Client: The target is the zinc-dependent sulfurtransferase SufU: MSDLYREHILDHYRNPRNYGTLEPRDRSFEDSNPLCGDRVRIDLRLDNGTITDIAFSGRGCAISQASASILTEMVKGQSLDFVKELTADDLLEELGIPISPARRKCALLSLKVLKAAAYGLNEWPE

My starting minibinder is: DWKQYTKAERRAQRRGMLEFLERVAEELRRAGFSEEEVKRIAFALFKILLQKLRRGEVVFPLQ

A model of the two together, with the target as the first chain:
Amino acid sequence: MSDLYREHILDHYRNPRNYGTLEPRDRSFEDSNPLCGDRVRIDLRLDNGTITDIAFSGRGCAISQASASILTEMVKGQSLDFVKELTADDLLEELGIPISPARRKCALLSLKVLKAAAYGLNEWPE
Amino acid sequence: DWKQYTKAERRAQRRGMLEFLERVAEELRRAGFSEEEVKRIAFALFKILLQKLRRGEVVFPLQ
């Protein structure tokens, strides 16, 4: 049943959740992975430090797009503090498939963008 | 909330979920479902159980 997590990735790639842009939006950030050209944008709508709505858009490989889709599901309705505490390992665990060192930035671009949008961190997440 | 569990506990719970789904797949095959049907049903259950596991709404093994 290791194929279930691969189908999970393909499902989020083919049927992305929260895909699009938000208007109005309170926060927004867009970034790219220079090694492969993946681009991810995340828009946030906030109320009292809670993410009331979230959207992602962009283009890229299946891993980067599925990662963004899964991440939006994880954080919709959560606080900005929840986002601050979210680690790279937390997101990689939710993907559930092995991610090679060469693909690590594909998997983590979405979290980088989210943290930048949420509270201004502009570093690859740990 | 998944933040309440250690990484090791979460990994063990996901393993338990996958073992349960394997047994469901075996029972569906015995009942005569095609491999396509088995995969489709197992994946539908996987999506449901994964969300419930993330929210702490289910624990494996099941009672």

How does it sit?

Consultant: All structures and outcomes here are computed, with no experimental check. The binder's first helix sets Lys7, Arg10 and Arg14 against the target's acidic Asp89, Asp90, Glu93 and Glu94. Its second helix lays Phe43, Phe46 and Leu50 along the target helix bearing Leu4, Tyr5 and His8.

Client: Is K7H+R14K+L21I+K47W likely to gain or lose affinity?

Consultant: Likely to lose it, so the start remains our working design. His7 trades a salt bridge to target Asp89 for packing and hydrogen bonds nearby. Lys14 keeps target Glu94 but releases Glu93, while Ile21 and Trp47 only graze the target. No single mutation can be blamed.

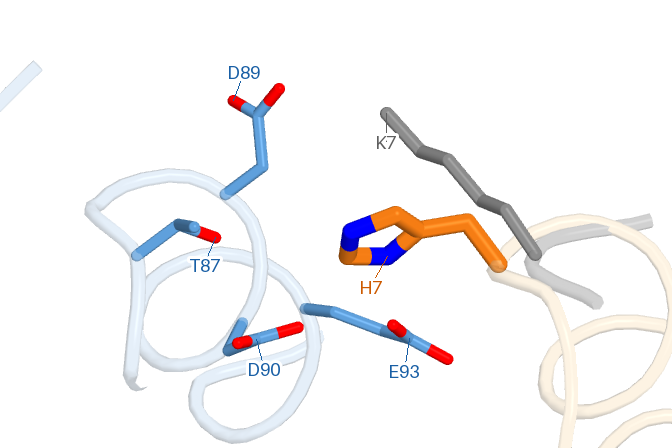
K7H beside target Thr87, Asp89, Asp90 and Glu93, with the old side chain gray, the new orange and target residues blue. These views use one predicted model apiece and draw its polar contacts as dashes; the discussion ignores those that don't recur across predictions.

Client: Can F43Y be regarded as beneficial?

Consultant: Yes, it is predicted to help and joins the working design. The ring still packs against target Leu4, Glu7, His8 and Asp11, and gains a hydrogen bond to Asp11. A hydroxyl appears to suit this polar edge of the patch.

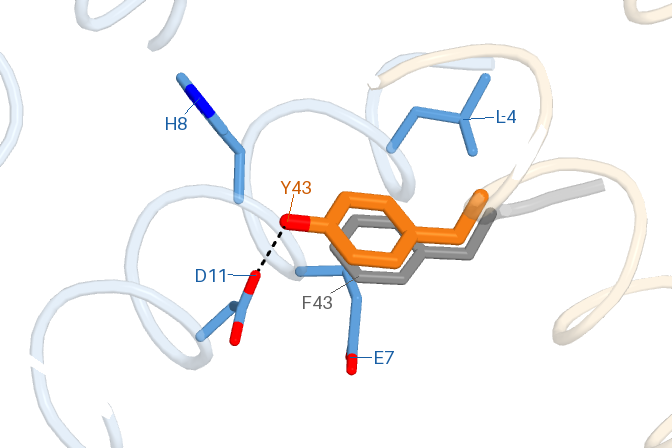
F43Y with target Leu4, Glu7, His8 and Asp11.

Client: Does K3Q+L18F+A42Q+L50I bind more tightly than the working design?

Consultant: No, predicted binding is far weaker. Gln3 loses a salt bridge to target Glu85, and Ile50 leaves target His8. Phe18 and Gln42 both add packing against target Leu4, so more contact there is no guarantee of improvement.

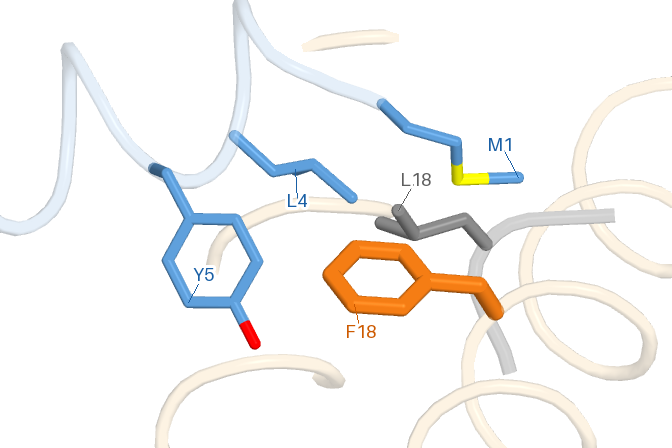
L18F with target Met1, Leu4 and Tyr5.

Client: What is your best estimate for L18R?

Consultant: It greatly weakens binding, by this estimate. Leu18 on the first helix lies against target Met1 and Tyr5; arginine retains only Met1, and binder Leu50 slips off target His8. A charged group probably fits this hydrophobic spot poorly.

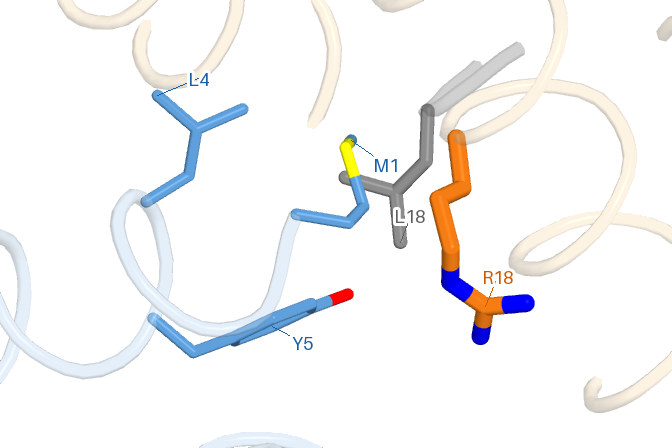
L18R with target Met1, Leu4 and Tyr5.

Client: Would F46Y gain or lose affinity?

Consultant: It is likely to lose a great deal. Tyr46 keeps target Leu4 and His8 but loses Tyr5, and binder Leu50 again leaves His8. The hydroxyl finds no hydrogen-bond partner on the target and may crowd a snug site.

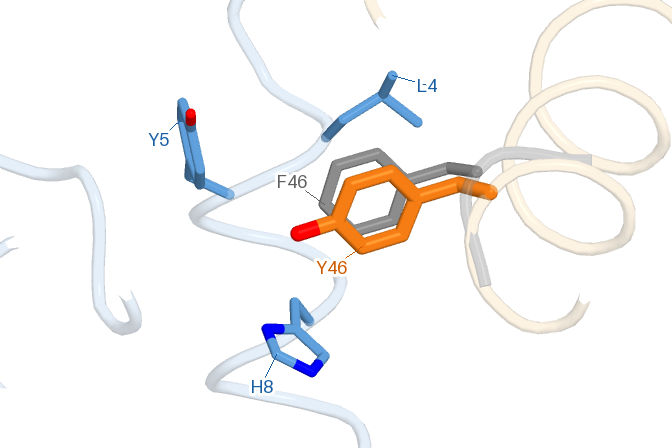
F46Y with target Leu4, Tyr5 and His8.

Client: Would you call K47Y beneficial?

Consultant: Yes, the prediction improves, and we keep it. Lys47 puts a positive charge close to target Arg17. Tyrosine removes that likely repulsion, packs against target His8, His12 and Arg17, and hydrogen-bonds to Arg17 and Glu73. The earlier tryptophan only brushed Arg17, so a ring alone may not suffice.

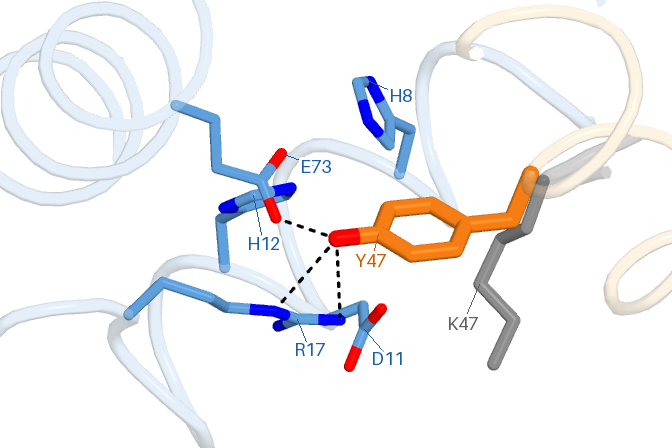
K47Y with target His8, Asp11, His12, Arg17 and Glu73.

Client: Does A42V bind more tightly?

Consultant: No, predicted binding is essentially unchanged, so alanine stays. Valine rests more fully on target Leu4, but binder Leu21 loses its contact there, perhaps cancelling any gain.

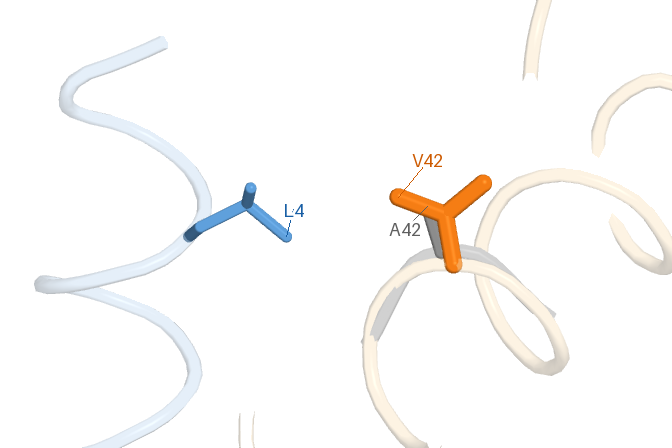
A42V with target Leu4.

Client: Does F46L strengthen, weaken or preserve binding?

Consultant: It weakens it sharply, by this estimate. Leucine reaches target Leu4 but neither Tyr5 nor His8. Binder Ala42 picks up Leu4 while binder Tyr43 loses it. The smaller side chain apparently cannot span what phenylalanine covers.

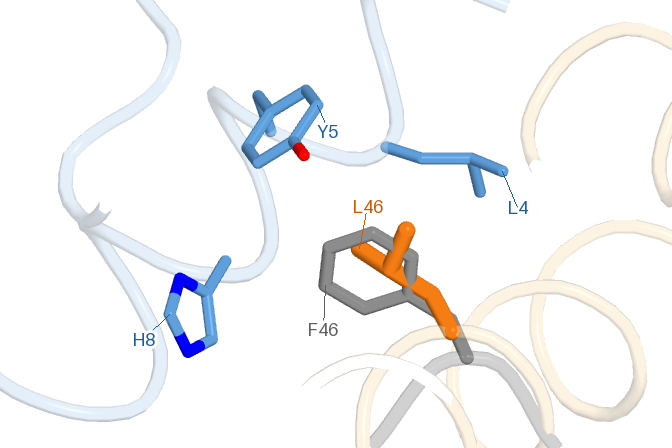
F46L with target Leu4, Tyr5 and His8.

Client: How do you assess W2F for affinity?

Consultant: Predicted affinity holds, and we stay with tryptophan. In the binder's opening loop, Trp2 rests on target Phe82, Leu86 and Asp90; phenylalanine settles on Phe82 and Glu85. Binder Arg10 loses its bridge to target Glu93, with little apparent cost.

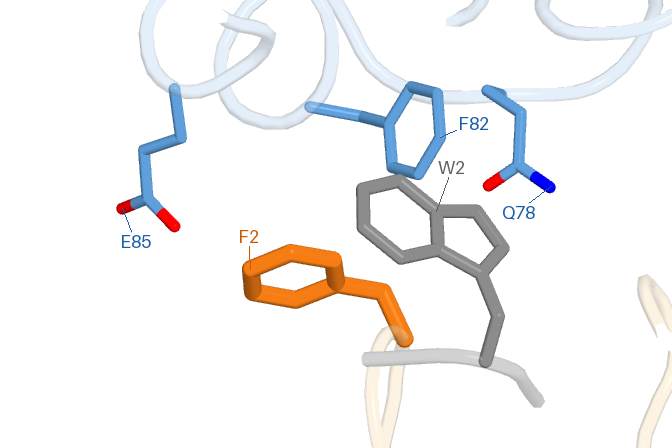
W2F with target Gln78, Phe82 and Glu85, the old binder laid onto the new pose.

Client: Is K3D beneficial?

Consultant: No, it is predicted to be inconsequential, and lysine stays. Aspartate gives up the salt bridge to target Glu85 and finds no lasting partner. Binder Trp2 and Arg10 also shed contacts, while binder Tyr47 adds packing on target Glu73. Tolerating a charge reversal suggests this loop contributes little.

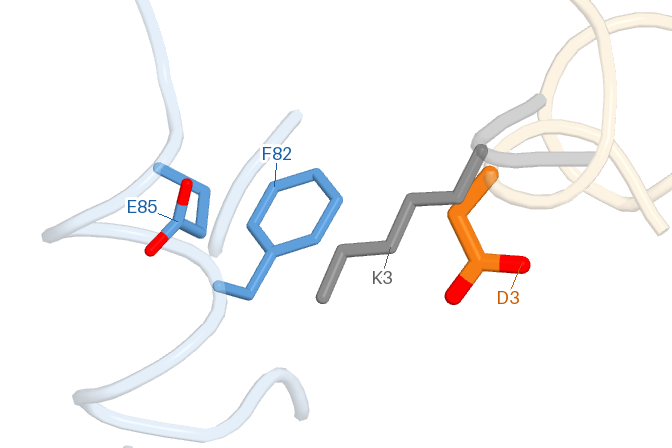
K3D with target Phe82 and Glu85.

Client: Does K3R+R10L+L18F+F46L bind more tightly?

Consultant: No, predicted binding is far weaker. The binder has no reliable placement, so its new contacts cannot be read. F46L is damaging alone and is a plausible cause, but the others may contribute.

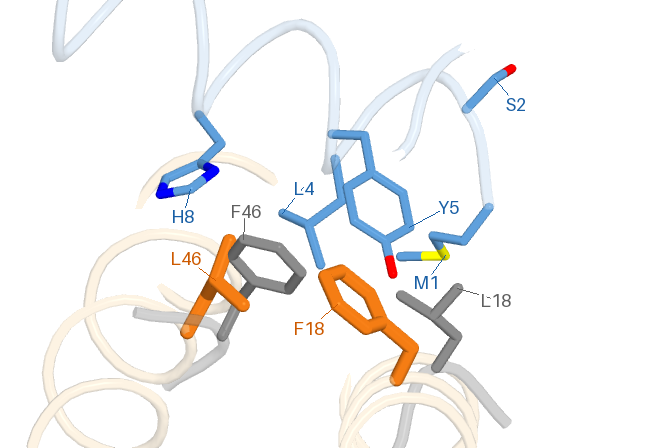
L18F and F46L with target Met1, Ser2, Leu4, Tyr5 and His8.

Client: What is your estimate for R15E+K39R+Q51R+V58I?

Consultant: It strengthens binding, by this estimate, and all four enter the working design. Gln51 hydrogen-bonds to target Glu73; arginine forms a salt bridge there and hydrogen-bonds to target His8 and His12. Arg39 skims target Glu7, while Glu15 and Ile58 make no persistent contact. Binder Tyr47 also gains a hydrogen bond to target His12. The credit belongs to the set.

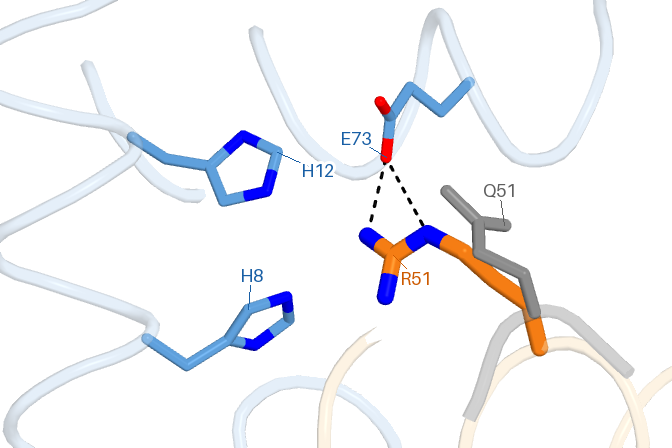
Q51R with target His8, His12 and Glu73.

Client: Is K3S+R39E+Y47F+R54H likely to gain or lose affinity?

Consultant: Likely to lose heavily. Phe47 lacks tyrosine's hydrogen bonds to target His12, Arg17 and Glu73, and most of its packing. His54 reduces a salt bridge with target Glu94 to a hydrogen bond and leaves Met74. Ser3 releases target Glu85 and Asp90, and Glu39 has no partner. The missing hydroxyl is a reasonable suspect, though it is not isolated.

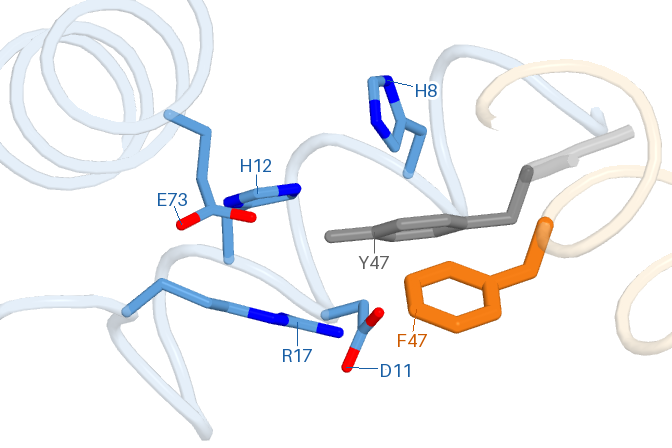
Y47F with target His8, Asp11, His12, Arg17 and Glu73.

Client: Can R51S be considered beneficial?

Consultant: No, it is predicted to make little difference, so arginine stays. Serine loses the bonds to target His8, His12 and Glu73, and the contacts do not explain why that costs so little. It cautions against crediting Arg51 with the earlier gain.

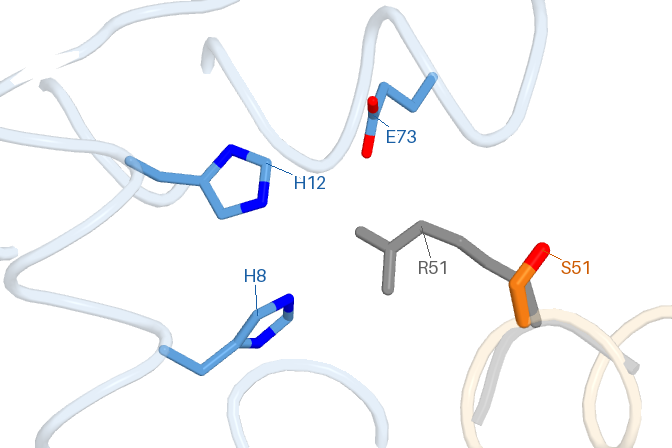
R51S with target His8, His12 and Glu73.

Client: Does R10Y bind more tightly than the working design?

Consultant: No, predicted binding is weaker. A salt bridge to target Glu93 gives way to a hydrogen bond with Glu94. Neighbouring pairs reshuffle: binder Arg11 takes Glu93, and binder Lys7 moves from target Asp89 to Asp90, which binder Lys3 releases. This acidic surface probably prefers a positive charge here.

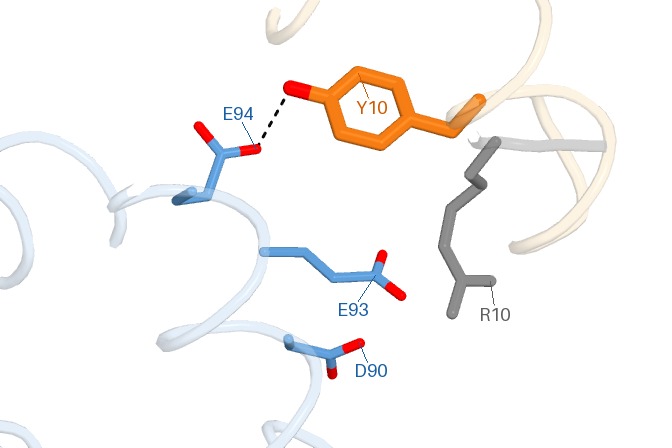
R10Y with target Asp90, Glu93 and Glu94.

Client: How would you estimate F46L in the current working design?

Consultant: It again weakens binding greatly, by this estimate. Leucine loses target Tyr5 and His8, and binder Tyr43, Tyr47 and Leu50 each shed a contact. Added bonds from binder Arg14 to target Glu93 and Glu94 apparently cannot compensate.

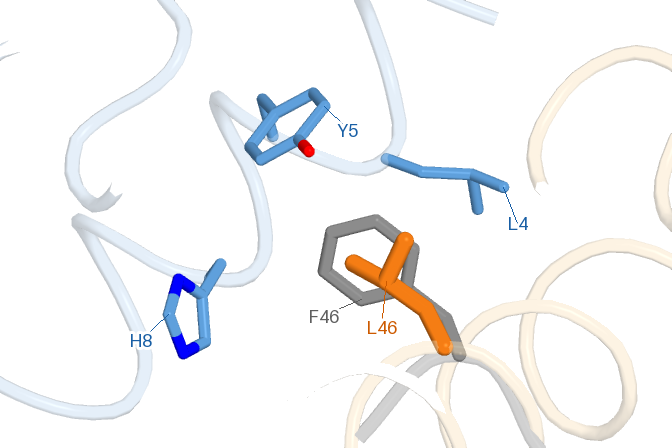
F46L with target Leu4, Tyr5 and His8.

Client: Would A42M gain or lose affinity?

Consultant: Likely neither, so alanine remains. Methionine only brushes target Leu4, as alanine does, and binder Leu50 loses its packing on target Glu94. As with valine, extra bulk seems to offer nothing.

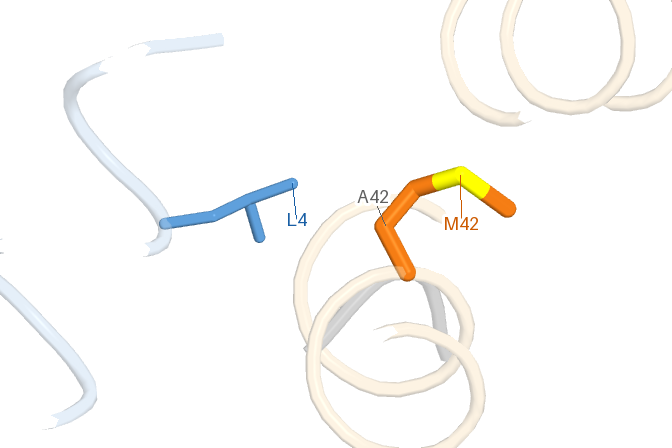
A42M with target Leu4.

Client: Which design is best overall?

Consultant: The one carrying R15E+K39R+F43Y+K47Y+Q51R+V58I, with a confidently modelled interface and far better predicted binding than the start: DWKQYTKAERRAQREGMLEFLERVAEELRRAGFSEEEVRRIAYALFYILLRKLRRGEIVFPLQ

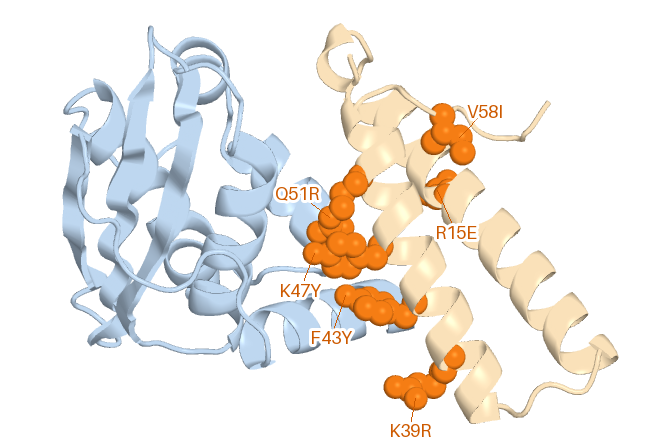
The whole final complex, target pale blue and binder pale orange, with side chains that differ from the start as orange spheres.

Client: What does this target want from a binder?

Consultant: The predictions favor aromatic side chains along the binder's second helix. Phenylalanine at 46 covers target Leu4, Tyr5 and His8, with leucine at 18 also meeting Tyr5. Tyrosines suit the polar border, with 43 bonding to target Asp11, and 47 to target His12, Arg17 and Glu73.

They also favor arginine at binder position 10, facing target Glu93. Binder Arg14, Leu50 and Arg54 contact the target too, but change only in combinations, so their individual worth is uncertain. Binder positions 2, 3, 42 and 51 tolerate the single mutations tried.

The predictions argue against leucine or tyrosine at 46, arginine at 18, tyrosine at 10, and lysine at 47, beside the target's positive Arg17.